# Side-chain replacements in a minibinder for a DUF4369 protein

The target is a DUF4369 domain-containing protein from Flavobacteriaceae.

Target sequence: MKKAFRSFRFIILIFILVGWPHESIAQNGFQEGYVVTKTNDTLYGVVRDRKLGAFAKLYKKIKFKGKKGKSRYAAKDLIAYKNGDITFEIMKTTRTGQFFNQQLQLSDSGDYEFFKVIHKGNVSYYMLEFEDADSGHIDGNAYFKKENEDILIRINQGVFGLKRKKLARYFSDYPELSQRILNKQLNSPLEIVRFYNTWKIDN

Starting binder sequence: QDDLSLDELERELEKQLSEVLNNDGLDADDPASRRRAIRRLRSRLSRRFRRRIAQQVSQGYNPADFMDDEQDVIQALQQ

This is the structural model for those sequences.
């Protein structure tokens, strides 16, 4: 018992030391990453993210330091970028749809938006972030996009949660998944999209 | 509030419902609890705001996209 107790303390100490976040030490908000330019060139270096909210006007560009020096990129200049462990894809979209059933349409006349990539596949899972004016916290709206479609569907509605009937129709080619969504057997958008994409490879 | 976009209307409704739920809790399977939450939600919203939502819903409401609790709230706001 005392030996197991000392081993438990030693294990806890090791986990504390090893489990301490080894997040990149961001100097002035820079983290390792890359940018993907409109010519489809990937440039590796350090990236400083854009800002949201009150200071977005001053900090809406992505700063990049690479082998050839410093650059600042607007949304129109990039296809994608990575800042630390987080990847963003840039798309031009317009808002379409109706009350409580909105979606985004890819459009050459749309606004550039920065989509945080949660999962990529035959259906991709994106987050479109914003700063909540009341709390100052970063919130977001979640979207699914089929790779061959120009539509991003909104998958949740605030405190109402997942739009389960909409998702059941969205995944109607996989009826077992649709039913698991409807009957609340699946609640995680990440699990839903992973099940679909795995199934879709063979179907 | 009279010039709110669709996004702003949705966000304000969700905020007010969230505040009701924090104060009272909403049991999805308890009709009495749901009726109390809906009544409190309506009292927190101005008549003009509720009319604006009712107009938007009447122009574009598709019940096939909504769960029963979403429909219950939307229908109550139309009355």
């Amino acid at each position: 018992m005392k030996k197991a107790f000392r081993s438990f303390r030693f294990i806890i100490l090791i986990f504390i030391l090893v489990g301490w976040p080894h997040e990149s030490i961001a100097q002035n908000g820079f983290q390792e990453g890359y940018v993907v330019t409109k010519t489809n060139d990937t440039l590796y270096g350090v990236v400083r993210d854009r800002k949201l909210g009150a200071f977005a006007k001053l900090y809406k560009k992505i700063k990049f330091k690479g082998k050839k020096g410093k650059s600042r990129y607007a949304a129109k200049d990039l296809i994608a970028y990575k800042n630390g462990d987080i990847t963003f894809e840039i798309m031009k979209t317009t808002r379409t749809g109706q009350f409580f059933n909105q979606q985004l349409q890819l459009s050459d006349s749309g606004d550039y938006e920065f989509f945080k990539v949660i999962h990529k596949g035959n259906v991709s899972y994106y987050m479109l972030e914003f700063e909540d004016a009341d709390s100052g916290h970063i919130d977001g709206n979640a979207y699914f996009k089929k790779e061959n479609e120009d539509i991003l569907i909104r998958i949740n509605q605030g405190v109402f949660g997942l739009k389960r009937k909409k998702l059941a129709r969205y995944f109607s080619d996989y009826p077992e998944l649709s039913q698991r969504i409807l009957n609340k057997q699946l609640n995680s958008p990440l699990e839903i999209v992973r099940f679909y994409n795995t199934w879709k490879i063979d179907n | 509030q009279d010039d709110l976009s669709l996004d702003e209307l949705e966000r304000e409704l969700e905020k007010q419902l969230s505040e009701v739920l924090n104060n009272d809790g909403l049991d999805a399977d308890d009709p009495a609890s749901r009726r109390r939450a809906i009544r409190r939600l309506r009292s927190r919203l101005s008549r003009r705001f509720r009319r604006r939502i009712a107009q938007q819903v009447s122009q574009g409401y598709n019940p096939a996209d909504f769960m029963d609790d979403e429909q219950d709230v939307i229908q109550a706001l139309q009355q």

Every structure and outcome described here is a computed prediction, and none rests on a measurement.

Round 1. The first replacement is R34K, in binder helix 2, where the arginine makes no lasting contact with the target. The variant scores about level with the starting design, which remains the incumbent. The lysine does not engage the target either, and exchanging one positive residue for another outside the interface probably changes little.

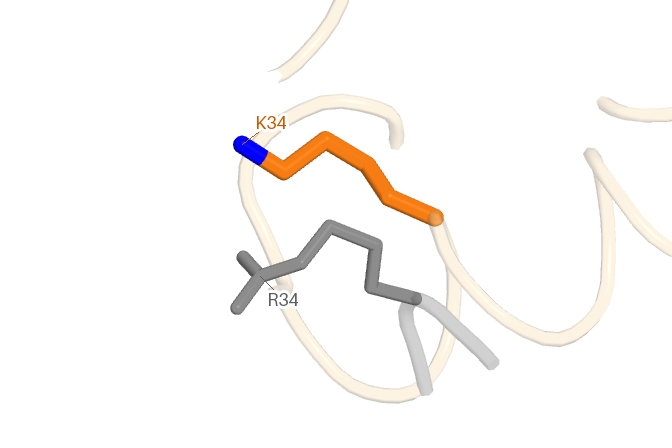
R34K, with the old side chain gray and the new one orange; target residues, blue in the close-ups, are too distant to appear here. Only one of the repeated predictions is pictured each time, with dashes for its possible hydrogen bonds; some don't hold up in repeat predictions, and the text doesn't count them.

Round 2. G60S alters the loop after binder helix 3, where the glycine only grazes target Q98. The ranking hardly moves, and the replacement is set aside. The serine's backbone forms a hydrogen bond to Q98, but such a bond may gain little over those the same groups make with water.

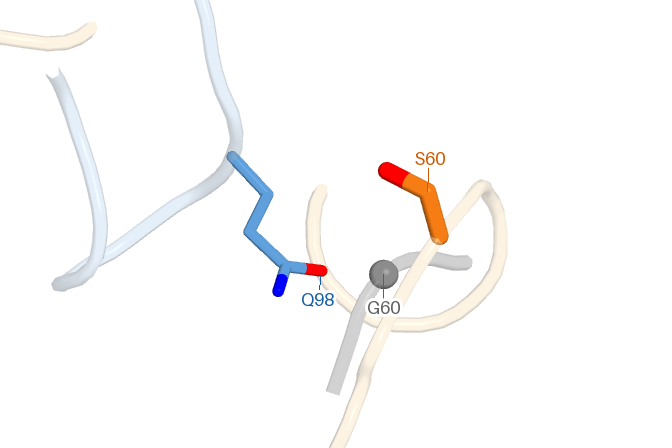
G60S beside target Q98.

Round 3. L6I and F66W come together. In helix 1, L6 rests against target F99 and Q102, while loop residue F66 lies on target F100 and hydrogen-bonds through its backbone to target K165. The modelled interface improves, and this variant becomes the incumbent. I6 touches only F99. W66 keeps the phenylalanine's contacts, and also leans on F99 and hydrogen-bonds to its backbone. Tryptophan's broad ring and NH donor plausibly suit this aromatic patch, although its effect cannot be separated from that of L6I.

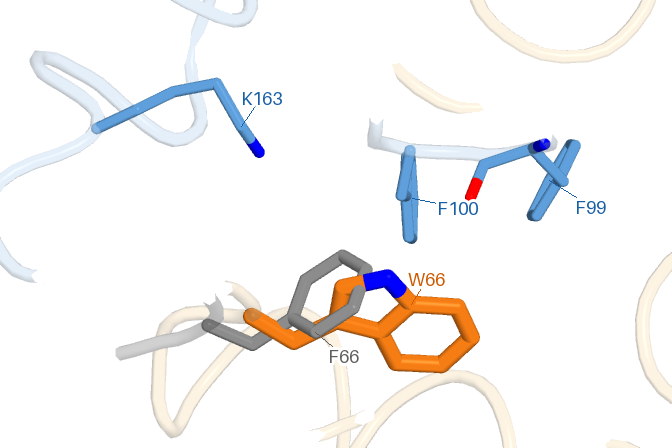
F66W with target F99, F100 and K163.

Round 4. This round combines D7E, R34K, R36E and G60S. In helix 1, D7 lies against target R95 and forms a salt bridge with it; R34 and R36 in helix 2 have no regular target partner, and G60 skims target Q98. The combination is a better predicted binder, so all four replacements carry forward. E7 keeps the salt bridge and hydrogen-bonds to target N141. K34 and E36 stay out of the interface. S60 only brushes target Q98 and F99, but the backbones of binder Q59 and Y61 now bond to Q98. Glutamate's longer reach or a better-seated loop could be responsible.

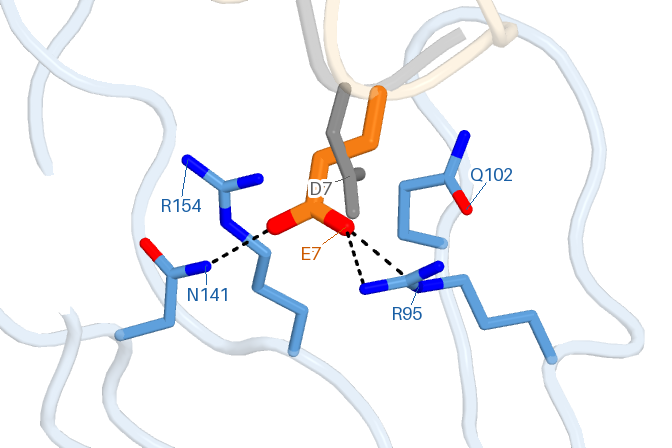
D7E among target R95, Q102, N141 and R154.

Round 5. The replacements are I6H, E14K and L17R in helix 1, with D69P in helix 4. I6 touches target F99. E14 pairs with target R154, hydrogen-bonds to target Q157 and meets target F160. L17 covers target V159 and F160, and D69 also touches F160. The variant ranks far worse and is discarded. It cannot be placed reliably on the target, so there are no new contacts to interpret. Chemistry suggests several possible faults: a positive charge facing R154, polar groups on hydrophobic surfaces, and a proline constraining the backbone.

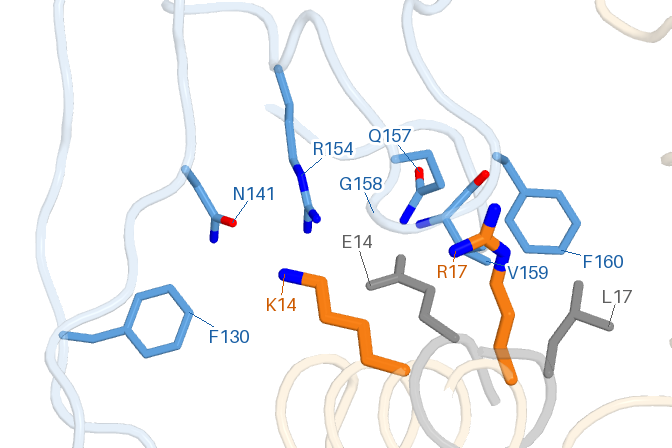
E14K and L17R, with the variant overlaid on the earlier design's pose, near target residues including R154, Q157, V159 and F160.

Round 6. Y61T changes a loop tyrosine that holds target Q98 only through a backbone hydrogen bond. The result scores above the incumbent and takes its place. T61 retains that bond and adds another to Q98 from its side chain, while binder R11 gains salt bridges to target D132 and D139. Because the replacement stands alone, the credit is its own. Threonine carries its hydroxyl close to the backbone, which probably puts it within reach of the glutamine.

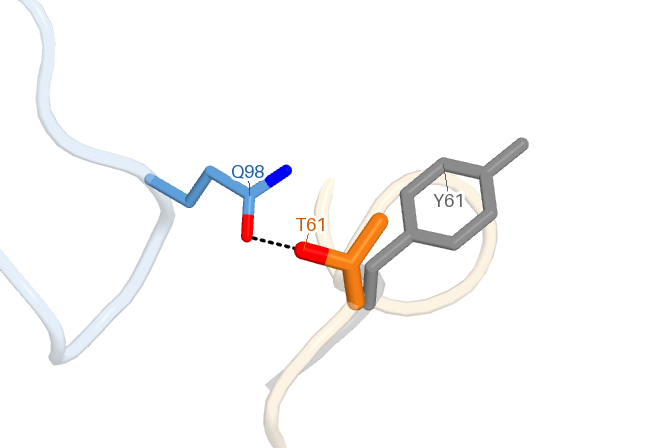
Y61T next to target Q98.

Round 7. Next come I6L, R11K, T61I and D65T. I6 sits on target F99, and R11, also in helix 1, lies along target F130 while pairing with target D132 and D139. In the loop, T61 bonds to target Q98, and D65 touches target K166 and pairs with target R169. This variant is expected to be a weaker binder and is dropped. L6 touches Q98 and F99, K11 keeps F130, I61 keeps its backbone bond, and T65 meets K166 and R169. However, the salt bridges from positions 11 and 65 vanish, as does the side-chain bond from 61. Simple contact may be a poor substitute for some of these polar interactions.

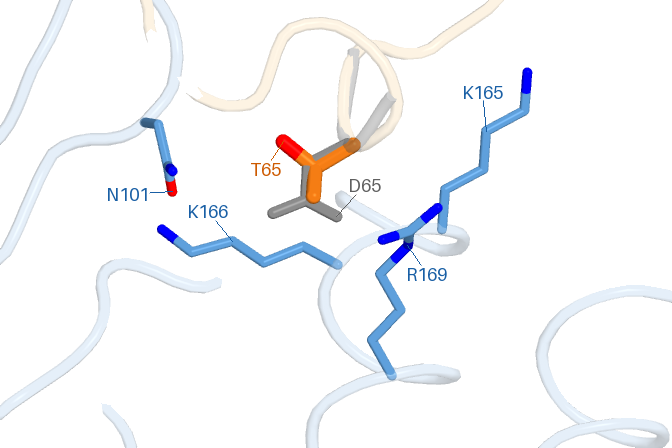
D65T with target N101, K165, K166 and R169.

Round 8. E14D is paired with D69S. In the incumbent, E14 hydrogen-bonds to target Q157 and stretches across that residue and target G158 and F160; D69 also touches F160. The modelled interface deteriorates, and neither replacement is kept. S69 still meets F160, whereas D14 gives up Q157 and F160, stays on G158 and bonds to the backbone of target V159. Binder E10 and R11 also lose their salt bridges. Aspartate preserves the charge but is one carbon shorter, so reach may be the problem.

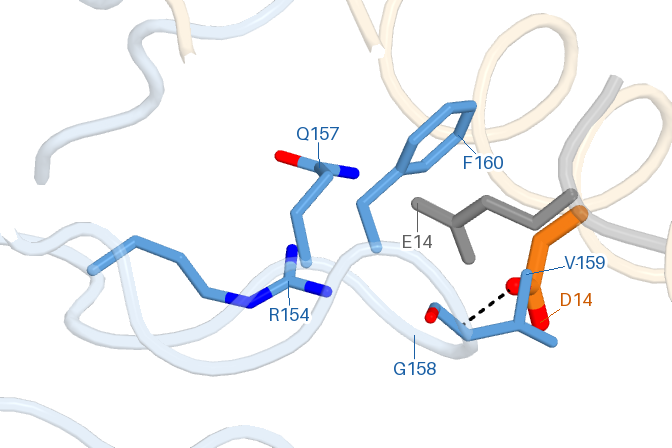
E14D near target R154 and the stretch from Q157 to F160.

Round 9. Q59A trims a helix 3 glutamine whose backbone hydrogen-bonds to target Q98. Predicted binding is essentially unchanged, and the incumbent stays. Alanine makes the same backbone bond, which is probably why the longer side chain is dispensable.

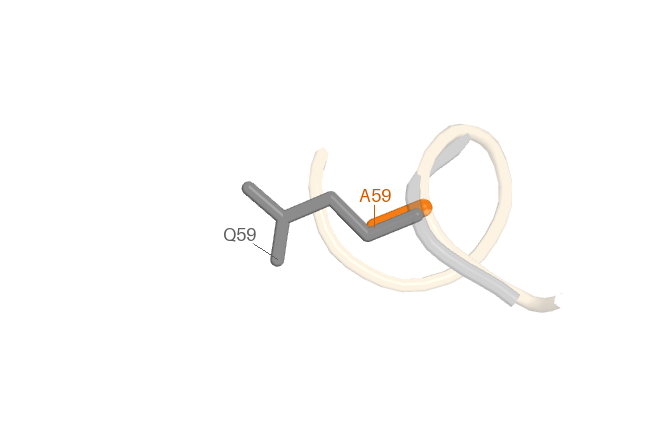
Q59A, with no target residue near enough to draw.

Round 10. Here E14D accompanies T61K, M67S and E70Q. E14 and T61 bond to target Q157 and Q98, respectively. Loop residue M67 lies along target K163, R164 and K165, and E70 in helix 4 touches target F100 and F160 while pairing with K163. The variant scores below the incumbent and is not adopted. D14 again turns to the backbone of target V159, and K61 holds Q98 without a side-chain bond. S67 trades methionine's contacts for a bond to the F160 backbone. Q70 keeps the aromatic contacts and bonds to Q157, but loses the salt bridge. Binder E10 also lets go of target Q102 and R154. The new bonds apparently fail to repay these losses.

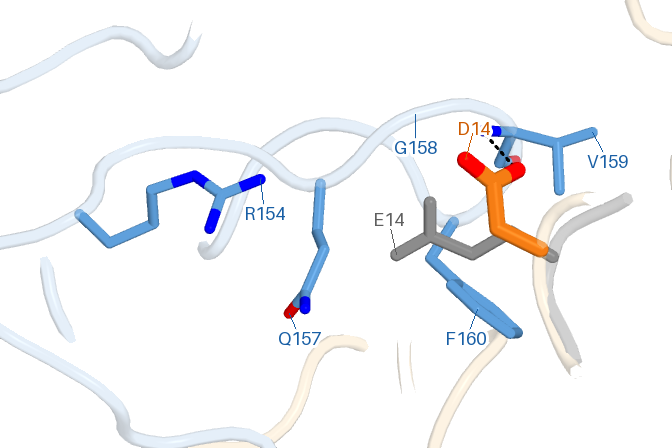
E14D with target R154, Q157, G158, V159 and F160.

Round 11. E14D now comes with V57A. E14 spans target Q157, G158 and F160, and V57 in helix 3 presses against target F99. The pair makes a poorer predicted binder, leaving the incumbent in place. D14 shifts as before, A57 scarcely reaches F99, and binder R11 loses its target contacts. The repeated pattern casts suspicion on aspartate at 14, though thinner hydrophobic cover for F99 may contribute.

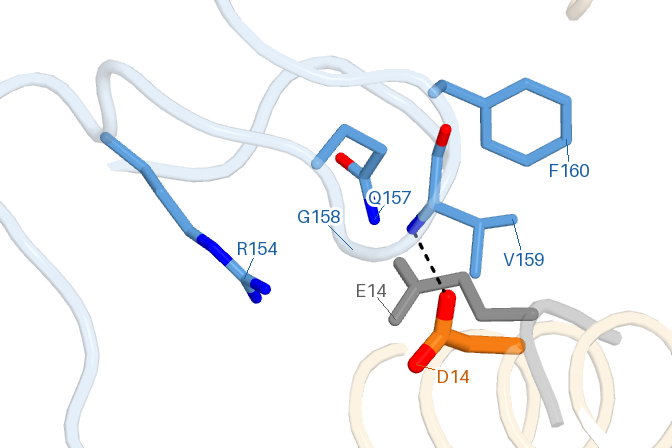
E14D alongside target R154 and residues Q157 through F160.

Round 12. S18R and A54L enlarge two side chains. S18 in helix 1 touches target V159, while A54 in helix 3 has no consistent target partner. The variant ranks roughly even with the incumbent and is not carried forward. R18 still touches V159, L54 stays out of contact, and binder L13 picks up target F99. Neither larger side chain finds a new partner, which may account for the flat result.

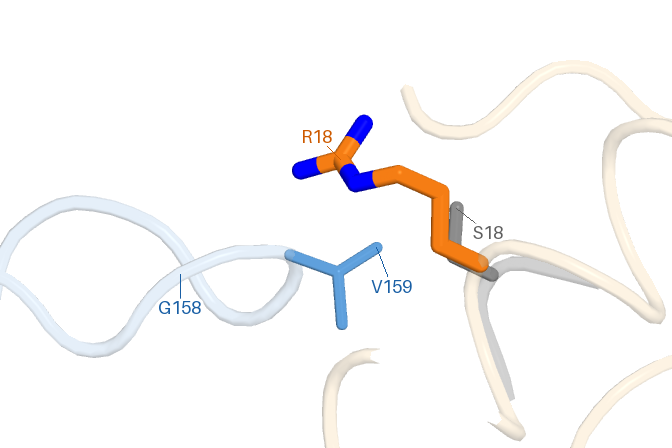
S18R near target G158 and V159.

Round 13. E14L and K15Q remove neighboring charges from helix 1. E14 supplies its hydrogen bond to target Q157, and K15 forms a salt bridge with target D134. This design ranks worse, so both original residues stay. L14 lies against target Q157 and F160 but cannot make the bond, and Q15 is only in marginal contact with D134. The lost polar interactions are the likely cost, although either replacement could dominate.

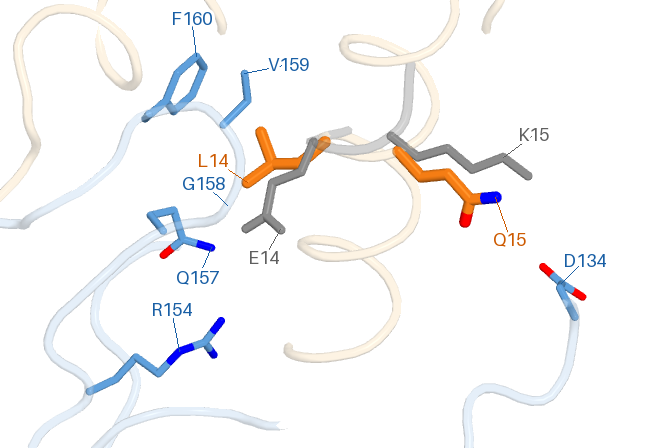
E14L and K15Q with target D134, R154 and Q157 through F160.

Round 14. L13W and E70Y introduce aromatic rings. L13 in helix 1 touches target F100; E70 touches target F100 and F160 and pairs with target K163. The variant scores far below the incumbent and is rejected. W13 remains on F100, but Y70 has no stable hold on the target, and binder E10 loses target Q102. Losing the contacts at 70 is a plausible cause, and tryptophan's bulk may also disturb how helix 1 sits.

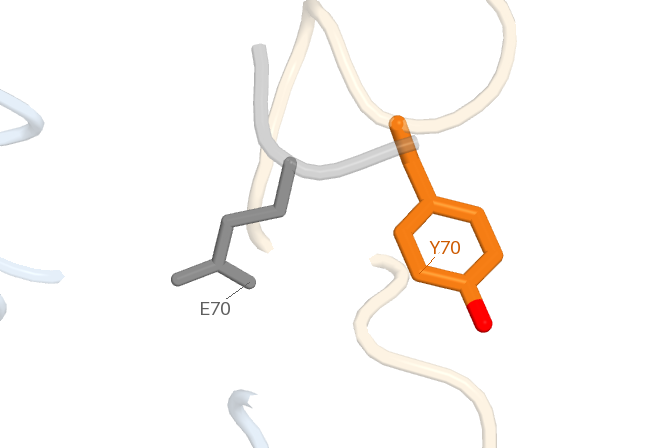
E70Y, with the old binder overlaid on the new pose and no target residue within drawing distance.

Round 15. S18R is tried alone, replacing the serine that touches target V159. Expected binding stays about the same, and the incumbent is retained. R18 keeps the V159 contact. Binder R11 loses its salt bridges to target D132 and D139 without evident penalty, which suggests that their loss does not by itself explain the earlier setbacks.

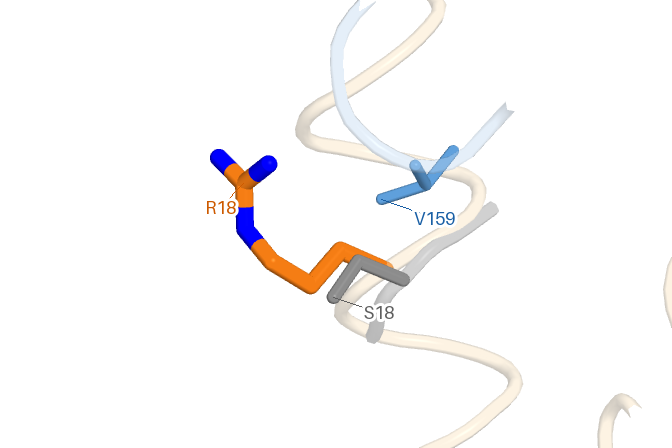
S18R beside target V159.

The best design overall is the incumbent from round 6, carrying L6I, D7E, R34K, R36E, G60S, Y61T and F66W. It is a far better predicted binder than the starting design, and its interface is modelled with confidence.

Final binder sequence: QDDLSIEELERELEKQLSEVLNNDGLDADDPASKREAIRRLRSRLSRRFRRRIAQQVSQSTNPADWMDDEQDVIQALQQ

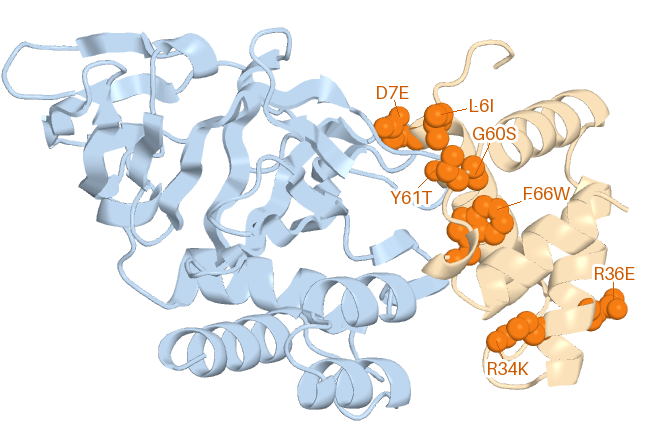
The whole final complex, with the target pale blue, the binder pale orange and the side chains that differ from the start as orange spheres.

The predictions favor a binder that covers the target's hydrophobic F99, F100, V159 and F160 with nonpolar side chains. Binder I6, L13, L17, I53, V57, V73 and I74 do this, along with W66, whose ring can also donate a hydrogen bond.

Around that core, they favor polar side chains of suitable length and charge. The clearest case is a small hydroxyl-bearing residue at binder position 61, facing target Q98. Glutamate appears preferred at 14, facing target Q157, and at 70, facing target K163: every variant that replaces either ranks worse, though always with other changes present. The favored design also sets binder acids E7, E10, D65 and D68 against target R95, R154, R169 and K165, respectively, and binder K15 against target D134. The replacements tried at binder positions 18, 34, 54 and 59 make little difference.

Judging from combined replacements, the predictions discourage shortening, neutralizing or reversing the charge of binder E14, putting polar residues at 6 and 17, shrinking V57 or M67, and placing bulky aromatics at 13 and 70 together.